# Substitutions in a nanobody against a DjlA-type domain

The target was a co-chaperone DjlA N-terminal domain-containing protein from Planctomycetota, possibly just one domain of it.

Target sequence: MPQFRAMMERMLADGQIDAQEVEELRAFLYADGKIDRKEAEFLLELHRRIERVTPAFERFFYQAIKSHILTDGAIDREEVTWLRSMILADGKVDEREKKLLRELKGEAKAISPEFDQLYAECILA

The site was largely helical, combining the target's nonpolar Phe4, Met7, Met11 and Phe28 with its charged Arg5, Arg10, Glu21, Glu24, Asp32 and Glu39. The binder was a 120-residue nanobody, numbered sequentially along its chain.

Starting binder: QVQLQESGGGSVQAGGSLRLSCVASGSIKRVFMMDWYRQAPGKQRELVAGIFSAGLTKYGDFVKGRFTISRDNAKNTVYLQMDSLKPEDTAVYYCAAIIKDRGGDSGEYWGHGTQVTVSS

Modelled complex:
Amino acid sequence: MPQFRAMMERMLADGQIDAQEVEELRAFLYADGKIDRKEAEFLLELHRRIERVTPAFERFFYQAIKSHILTDGAIDREEVTWLRSMILADGKVDEREKKLLRELKGEAKAISPEFDQLYAECILA
Amino acid sequence: QVQLQESGGGSVQAGGSLRLSCVASGSIKRVFMMDWYRQAPGKQRELVAGIFSAGLTKYGDFVKGRFTISRDNAKNTVYLQMDSLKPEDTAVYYCAAIIKDRGGDSGEYWGHGTQVTVSS
Repeated sequence: MPQFRAMMERMLADGQIDAQEVEELRAFLYADGKIDRKEAEFLLELHRRIERVTPAFERFFYQAIKSHILTDGAIDREEVTWLRSMILADGKVDEREKKLLRELKGEAKAISPEFDQLYAECILA
Repeated sequence: QVQLQESGGGSVQAGGSLRLSCVASGSIKRVFMMDWYRQAPGKQRELVAGIFSAGLTKYGDFVKGRFTISRDNAKNTVYLQMDSLKPEDTAVYYCAAIIKDRGGDSGEYWGHGTQVTVSS
């Protein structure tokens, strides 16, 4: 995303994001108490480009994605479409993505049929 | 509605010093980071130094030890103290920042640049 290019370049300079940089990123992104779609898409692109994902960044990443999806407590069709593209990009679902899906199902106040389908595809497969 | 304005550029002889300033103004809710980049003719733009809102700094490998970045949060201003200047430091220096505006939108902003010329 052009509006975050300088930030991405700086954070990818050594191929990883350390815990101190995660805290700076957290403070910025959560300035309004929540993460919007542009910010979530930035995090997704950043995750794709990191050469070596640190445990601190991985934990922050999934927490932020979950927080974004659950902003209004509902997981609607549009959010499922976005989740599907993220989780199934390489045709496989890893354990961290399964954990994310389980947490979303347990914490959402309203769940769409599209989410139940995605959940079945990823968890019961 | 956010603007960045650099100042402090100029000409100096090798071994000299300059101090660059960059002021962010306008509809600002939060400044995430402020950076200095430079670009010499025929070369790609490169990071000189950057500073996050909480004070974490990073420097390009070529300037380590000679330049110091600092900030004044109350004025939304970043400074670059440039010591022991070399002719190789001749370039246009740009201020860049990631800022969340008062509407909640985050964006990347750039100044117009200030020329630094270092003579032998």

All structures were computed, and all binding outcomes were estimated from them without measurement.

## CDR2 and neighbouring CDR1 positions

In our computational screen, the first candidate, S53A with A54L, was predicted to strengthen binding greatly. The binder's Ser53 and Ala54 had only grazed the target's Glu24. Both new residues made backbone hydrogen bonds to it, and Leu54 also packed against the target's Glu23, Glu24 and Ala27. Leucine plausibly suited the nonpolar stems of those glutamates, although the two substitutions were made together and shared the credit. This became the best design so far.

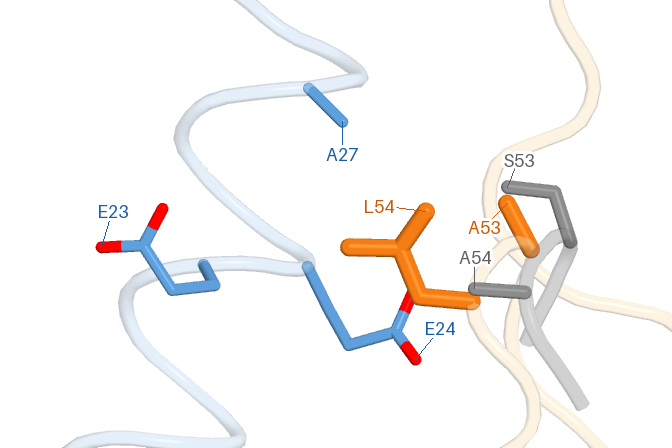
S53A and A54L beside the target's Glu23, Glu24 and Ala27, with old side chains gray, new ones orange and target residues blue. Throughout, dashed lines are the polar contacts of just the one model drawn; the discussion ignores those that don't recur across predictions.

In silico, L54T lowered affinity sharply. Thr54 hydrogen-bonded to the target's Glu24 but lacked leucine's contacts with Glu23 and Ala27. A short polar side chain seemed a poor replacement, and Leu54 stayed.

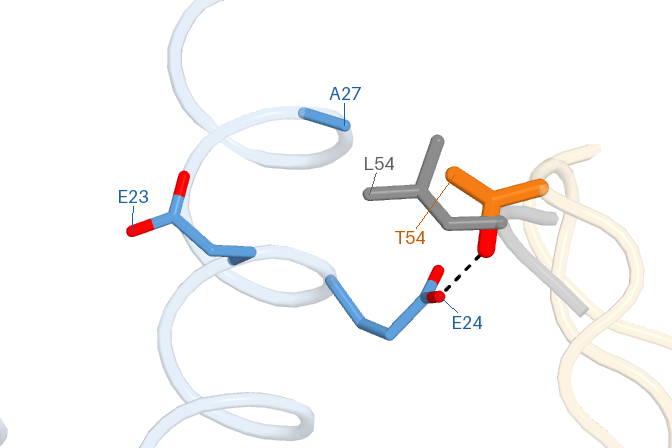
L54T with the target's Glu23, Glu24 and Ala27.

Edited by F32T and F52A, the binder was expected to bind far less strongly. In CDR1, Phe32 had covered the target's Met7, Met11, Glu24, Leu25 and Phe28, while Phe52 in CDR2 lay against Glu24. The candidate had no reliable pose and was dropped. Removing two rings probably stripped away too much nonpolar surface, though their separate roles were unresolved.

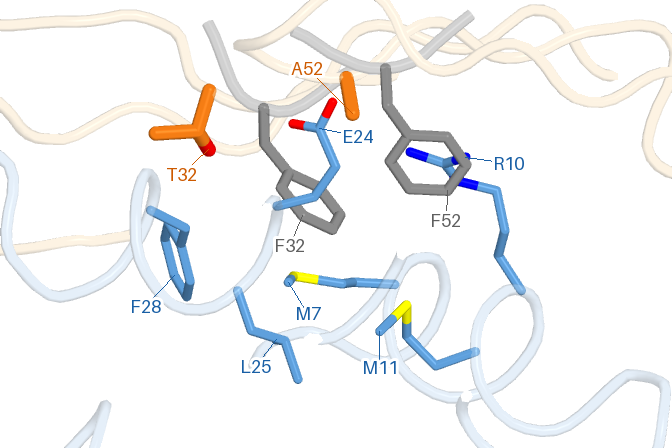
F32T and F52A with the target's Met7, Arg10, Met11, Glu24, Leu25 and Phe28.

Our model estimated that M33L with L54A diminished binding. In CDR1, Leu33 kept methionine's contact with the target's Arg10 and added Met7, while Ala54 held on to Glu24 but lost Glu23 and Ala27. This candidate alone could not separate the two effects, and the pair was set aside.

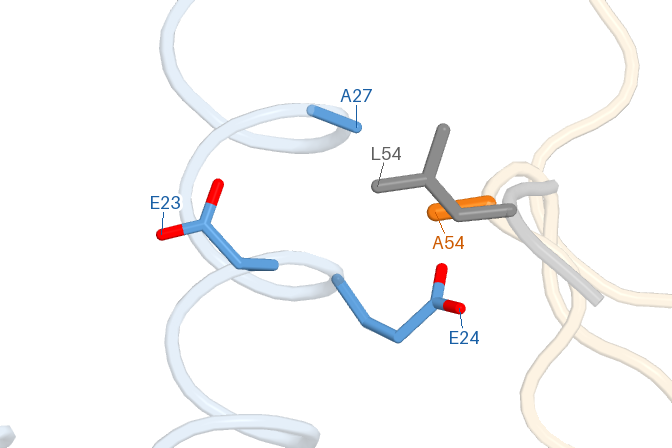
L54A with the target's Glu23, Glu24 and Ala27.

## The CDR3 edge

In our screen, G104T was predicted to leave binding about unchanged. The binder's Gly104 had only brushed the target's Asp32, and threonine found no lasting partner. The position appeared peripheral, and glycine was retained.

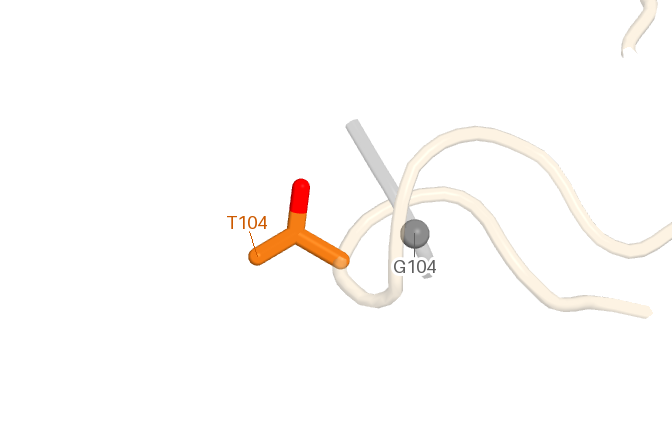
G104T, with the old binder laid onto the new pose and no target residue close enough to draw.

## CDR2 along the acidic helix

In silico, L54N reduced affinity markedly. Asn54 hydrogen-bonded to the target's Glu24 but did not pack against Glu23 or Ala27, and the binder's Ala53 and Gly55 lost their backbone bonds to Glu24. The polar amide may have unsettled the loop, and it was not kept.

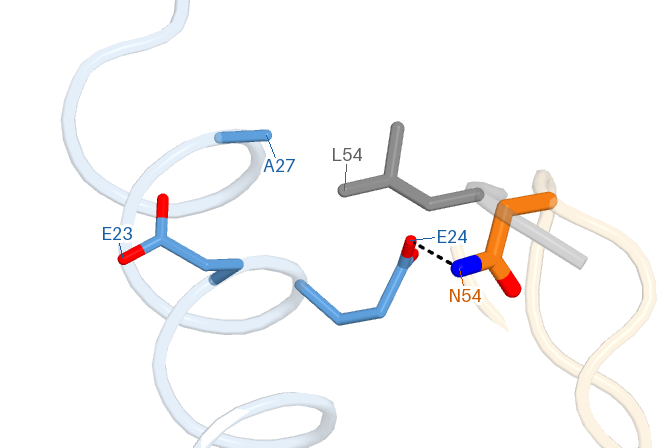
L54N with the target's Glu23, Glu24 and Ala27.

With L54I, the binder was expected to hold the target much less strongly. Ile54 touched the same three target residues as leucine and preserved the backbone bond, so its contacts did not explain the drop. Branching next to the backbone might have fitted this turn poorly. Leu54 remained, with nonpolar character alone apparently insufficient here.

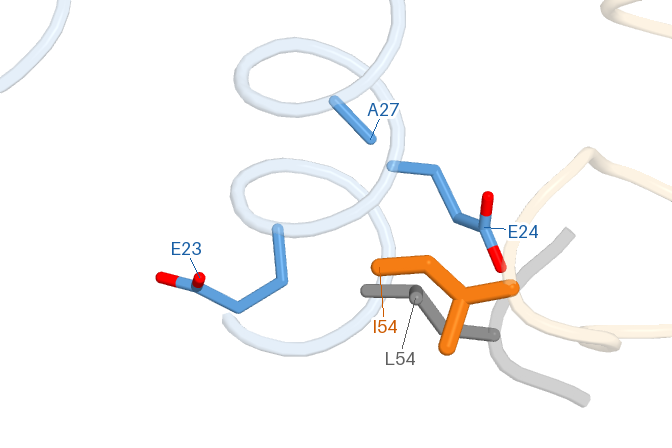
L54I with the target's Glu23, Glu24 and Ala27.

Our model estimated that K58N weakened binding. The binder's Lys58 had formed a salt bridge with the target's Glu21 and a hydrogen bond to the backbone of Arg10. Shorter, neutral asparagine bonded only to Arg10. The missing charge pair was the likely cost, and lysine stayed.

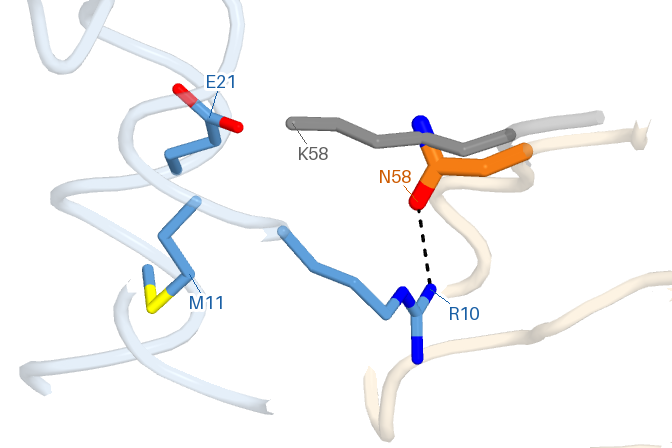
K58N with the target's Arg10, Met11 and Glu21.

## CDR1 over the central patch

In our screen, M33L alone was predicted to strengthen binding. Met33 had packed against the target's Arg10, whereas Leu33 reached Met7 too, and the binder's Phe52 gained contact with both. Branched leucine may have filled this space more snugly. The candidate became the best design so far, and it pointed to L54A as the liability in the earlier pair.

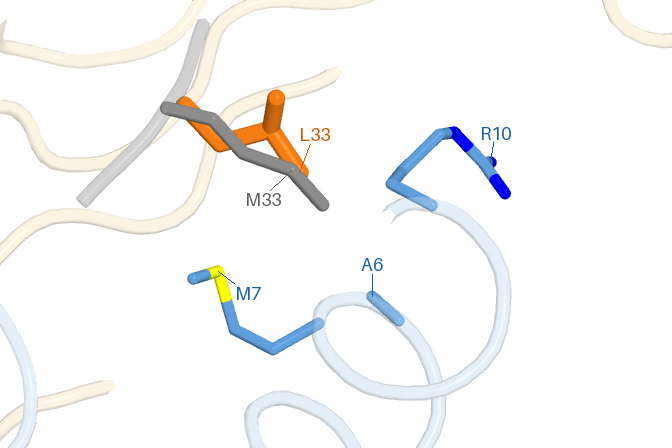
M33L with the target's Ala6, Met7 and Arg10.

In silico, F32L lowered affinity. The binder's Phe32, by then resting on the target's Phe28 and Ala31, gave way to a leucine that touched only Phe28. The broader aromatic face seemed to cover this patch better and was retained.

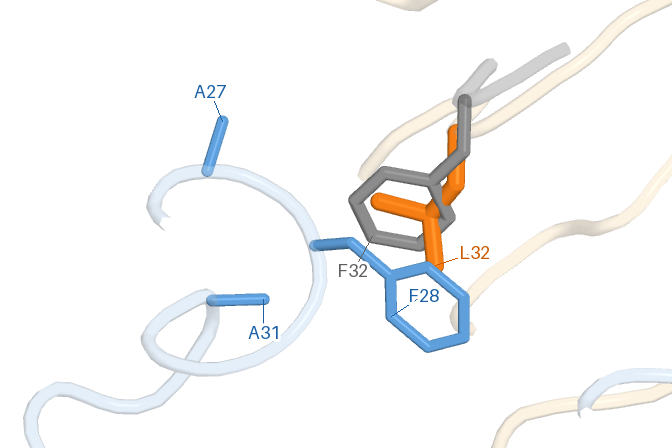
F32L with the target's Ala27, Phe28 and Ala31.

## Around the target's N-terminal segment

Carrying E108F, the binder was expected to bind about as strongly. In CDR3, Glu108 had lain against the target's Pro2, while phenylalanine met Gln3 and Ala6 instead. Trading one contact at the rim for others brought no clear advantage, so Glu108 stayed.

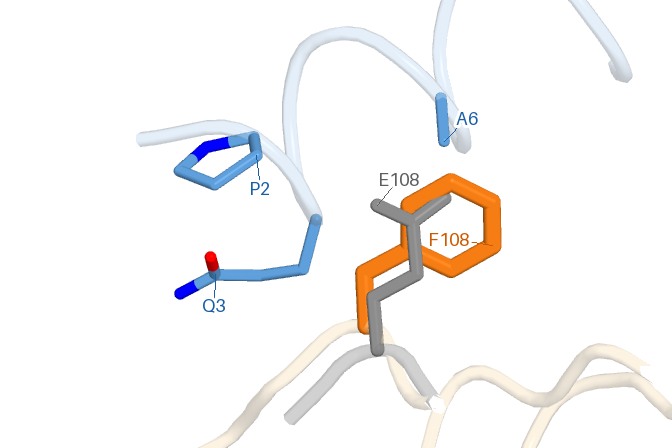
E108F with the target's Pro2, Gln3 and Ala6.

Our model estimated that D35M with I98R diminished binding severely. Asp35 in CDR1 had formed a salt bridge with the target's Arg10, and Ile98 in CDR3 had packed against Gln3 and Ala6. No dependable pose emerged, and the pair was discarded. Removing an acid and adding a base opposite an arginine-bearing helix could both have hurt, but neither was tested alone.

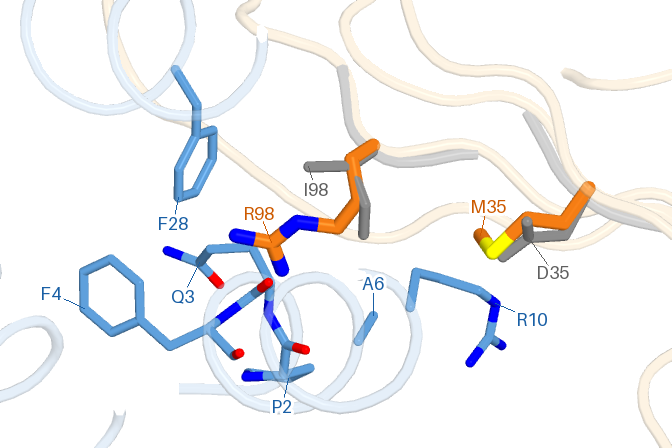
D35M and I98R laid onto the earlier design's pose, with the target's Pro2, Gln3, Phe4, Ala6, Arg10 and Phe28.

## Across the nonpolar face

In our screen, F52W was predicted to weaken binding. The binder's Phe52 had touched the target's Met7, Arg10, Met11 and Glu24, but tryptophan missed both methionines. Its larger ring perhaps could not settle between the helices, and phenylalanine was kept.

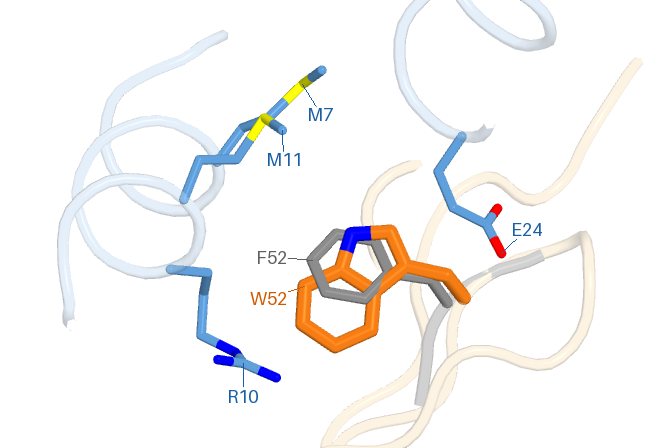
F52W with the target's Met7, Arg10, Met11 and Glu24.

In silico, R30M left affinity essentially unaltered. In CDR1, Arg30 had scarcely met the target's Ala27, whereas methionine packed against Ala27, Phe28 and Ala31. Other contacts shifted, including the loss of the binder's Leu33 from the target's Met7, which may have offset the gain. Arg30 remained.

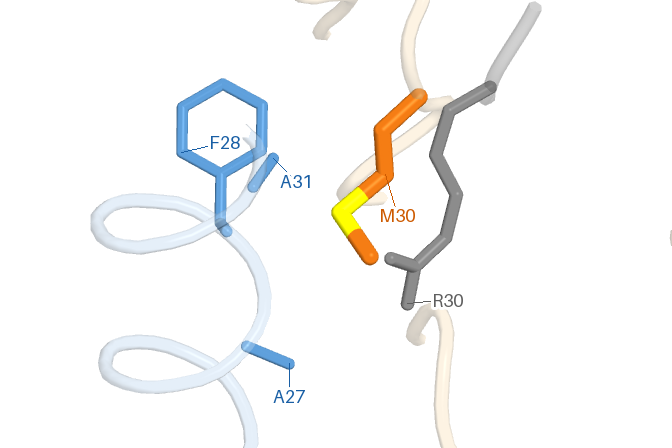
R30M with the target's Ala27, Phe28 and Ala31.

Edited by I98F, the binder was expected to bind more strongly. Ile98 had been touching the target's Gln3 and Ala6, while Phe98 lay against Phe4, Met7 and Phe28. Isoleucine had reached that trio in the starting design, so the ring may have held the nonpolar cluster more firmly. The binder's Lys100 and Glu108 also regained salt bridges with the target's Glu39 and Arg5, respectively. This became the best design so far.

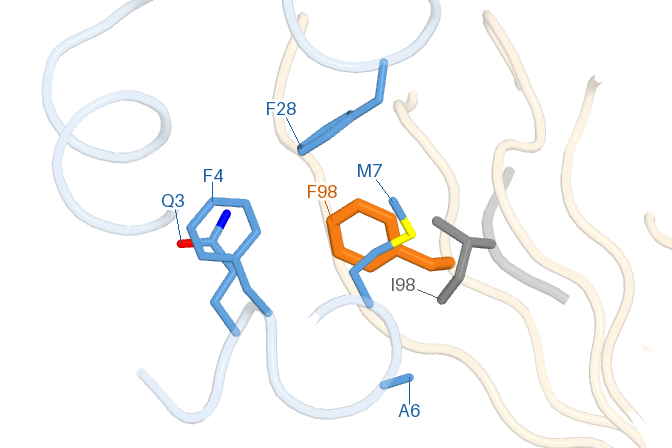
I98F with the target's Gln3, Phe4, Ala6, Met7 and Phe28.

## CDR2 near the target's Gln20

Our model estimated that L56H diminished binding greatly. Like leucine, His56 packed against the target's Gln20, Glu21 and Glu24 and made a backbone bond to Glu24; it even added a hydrogen bond to Gln20. The contacts therefore left the loss unexplained. Leu56 was retained.

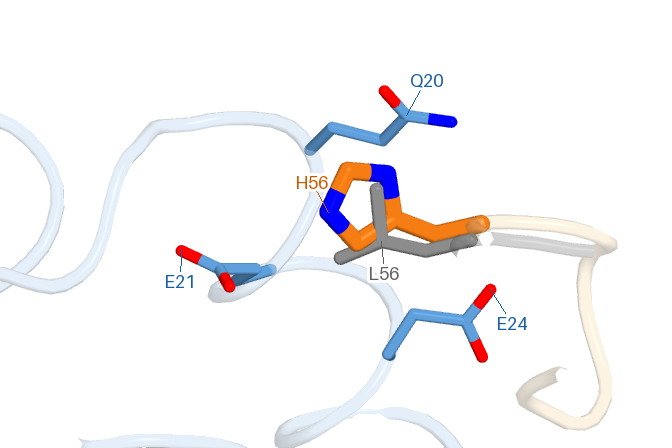
L56H with the target's Gln20, Glu21 and Glu24.

## The assembled interface

The best design overall carried M33L, S53A, A54L and I98F. It had a confidently modelled interface and was predicted to bind far better than the starting nanobody.

Final binder: QVQLQESGGGSVQAGGSLRLSCVASGSIKRVFLMDWYRQAPGKQRELVAGIFALGLTKYGDFVKGRFTISRDNAKNTVYLQMDSLKPEDTAVYYCAAFIKDRGGDSGEYWGHGTQVTVSS

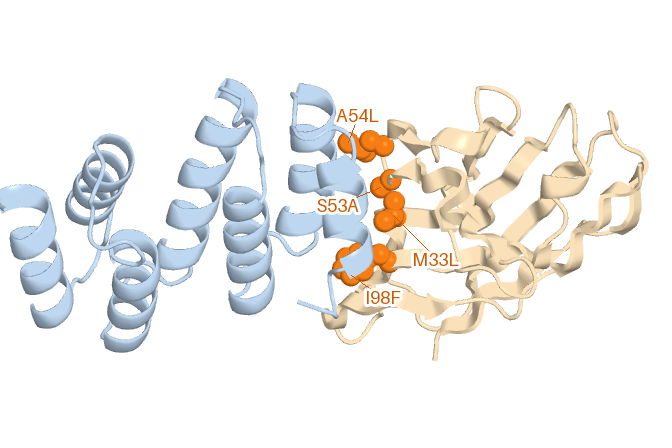
The whole final complex, with the target pale blue, the binder pale orange and side chains that differ from the start as orange spheres.

The predictions favored a nonpolar centre with closely matched shapes. The binder's Phe98 met the target's Phe4, Met7 and Phe28, its Leu33 and Phe52 covered Met7 and Arg10, and its Phe32 rested on Ala27, Phe28 and Ala31. Along the acidic helix, they favored leucines at binder positions 54 and 56, with the backbone of residues 53 to 56 bonding to the target's Glu24.

Complementary charges surrounded this centre. The binder's Asp35 paired with the target's Arg10, Lys58 with Asp14 and Glu21, Lys29 with Asp32, and Lys100 with Asp32 and Glu39. Of these, only Lys58 was replaced alone, and the predictions preferred keeping it. Binder positions 30, 104 and 108 tolerated the substitutions tried, without clear benefit.

The predictions argued against smaller, polar or beta-branched residues at binder position 54, histidine at 56, leucine at 32 and tryptophan at 52, as well as the F32T/F52A and D35M/I98R pairs. Overall, they favored well-fitted leucines and phenylalanines framed by salt bridges, and extra bulk or a new hydrogen bond was not enough by itself.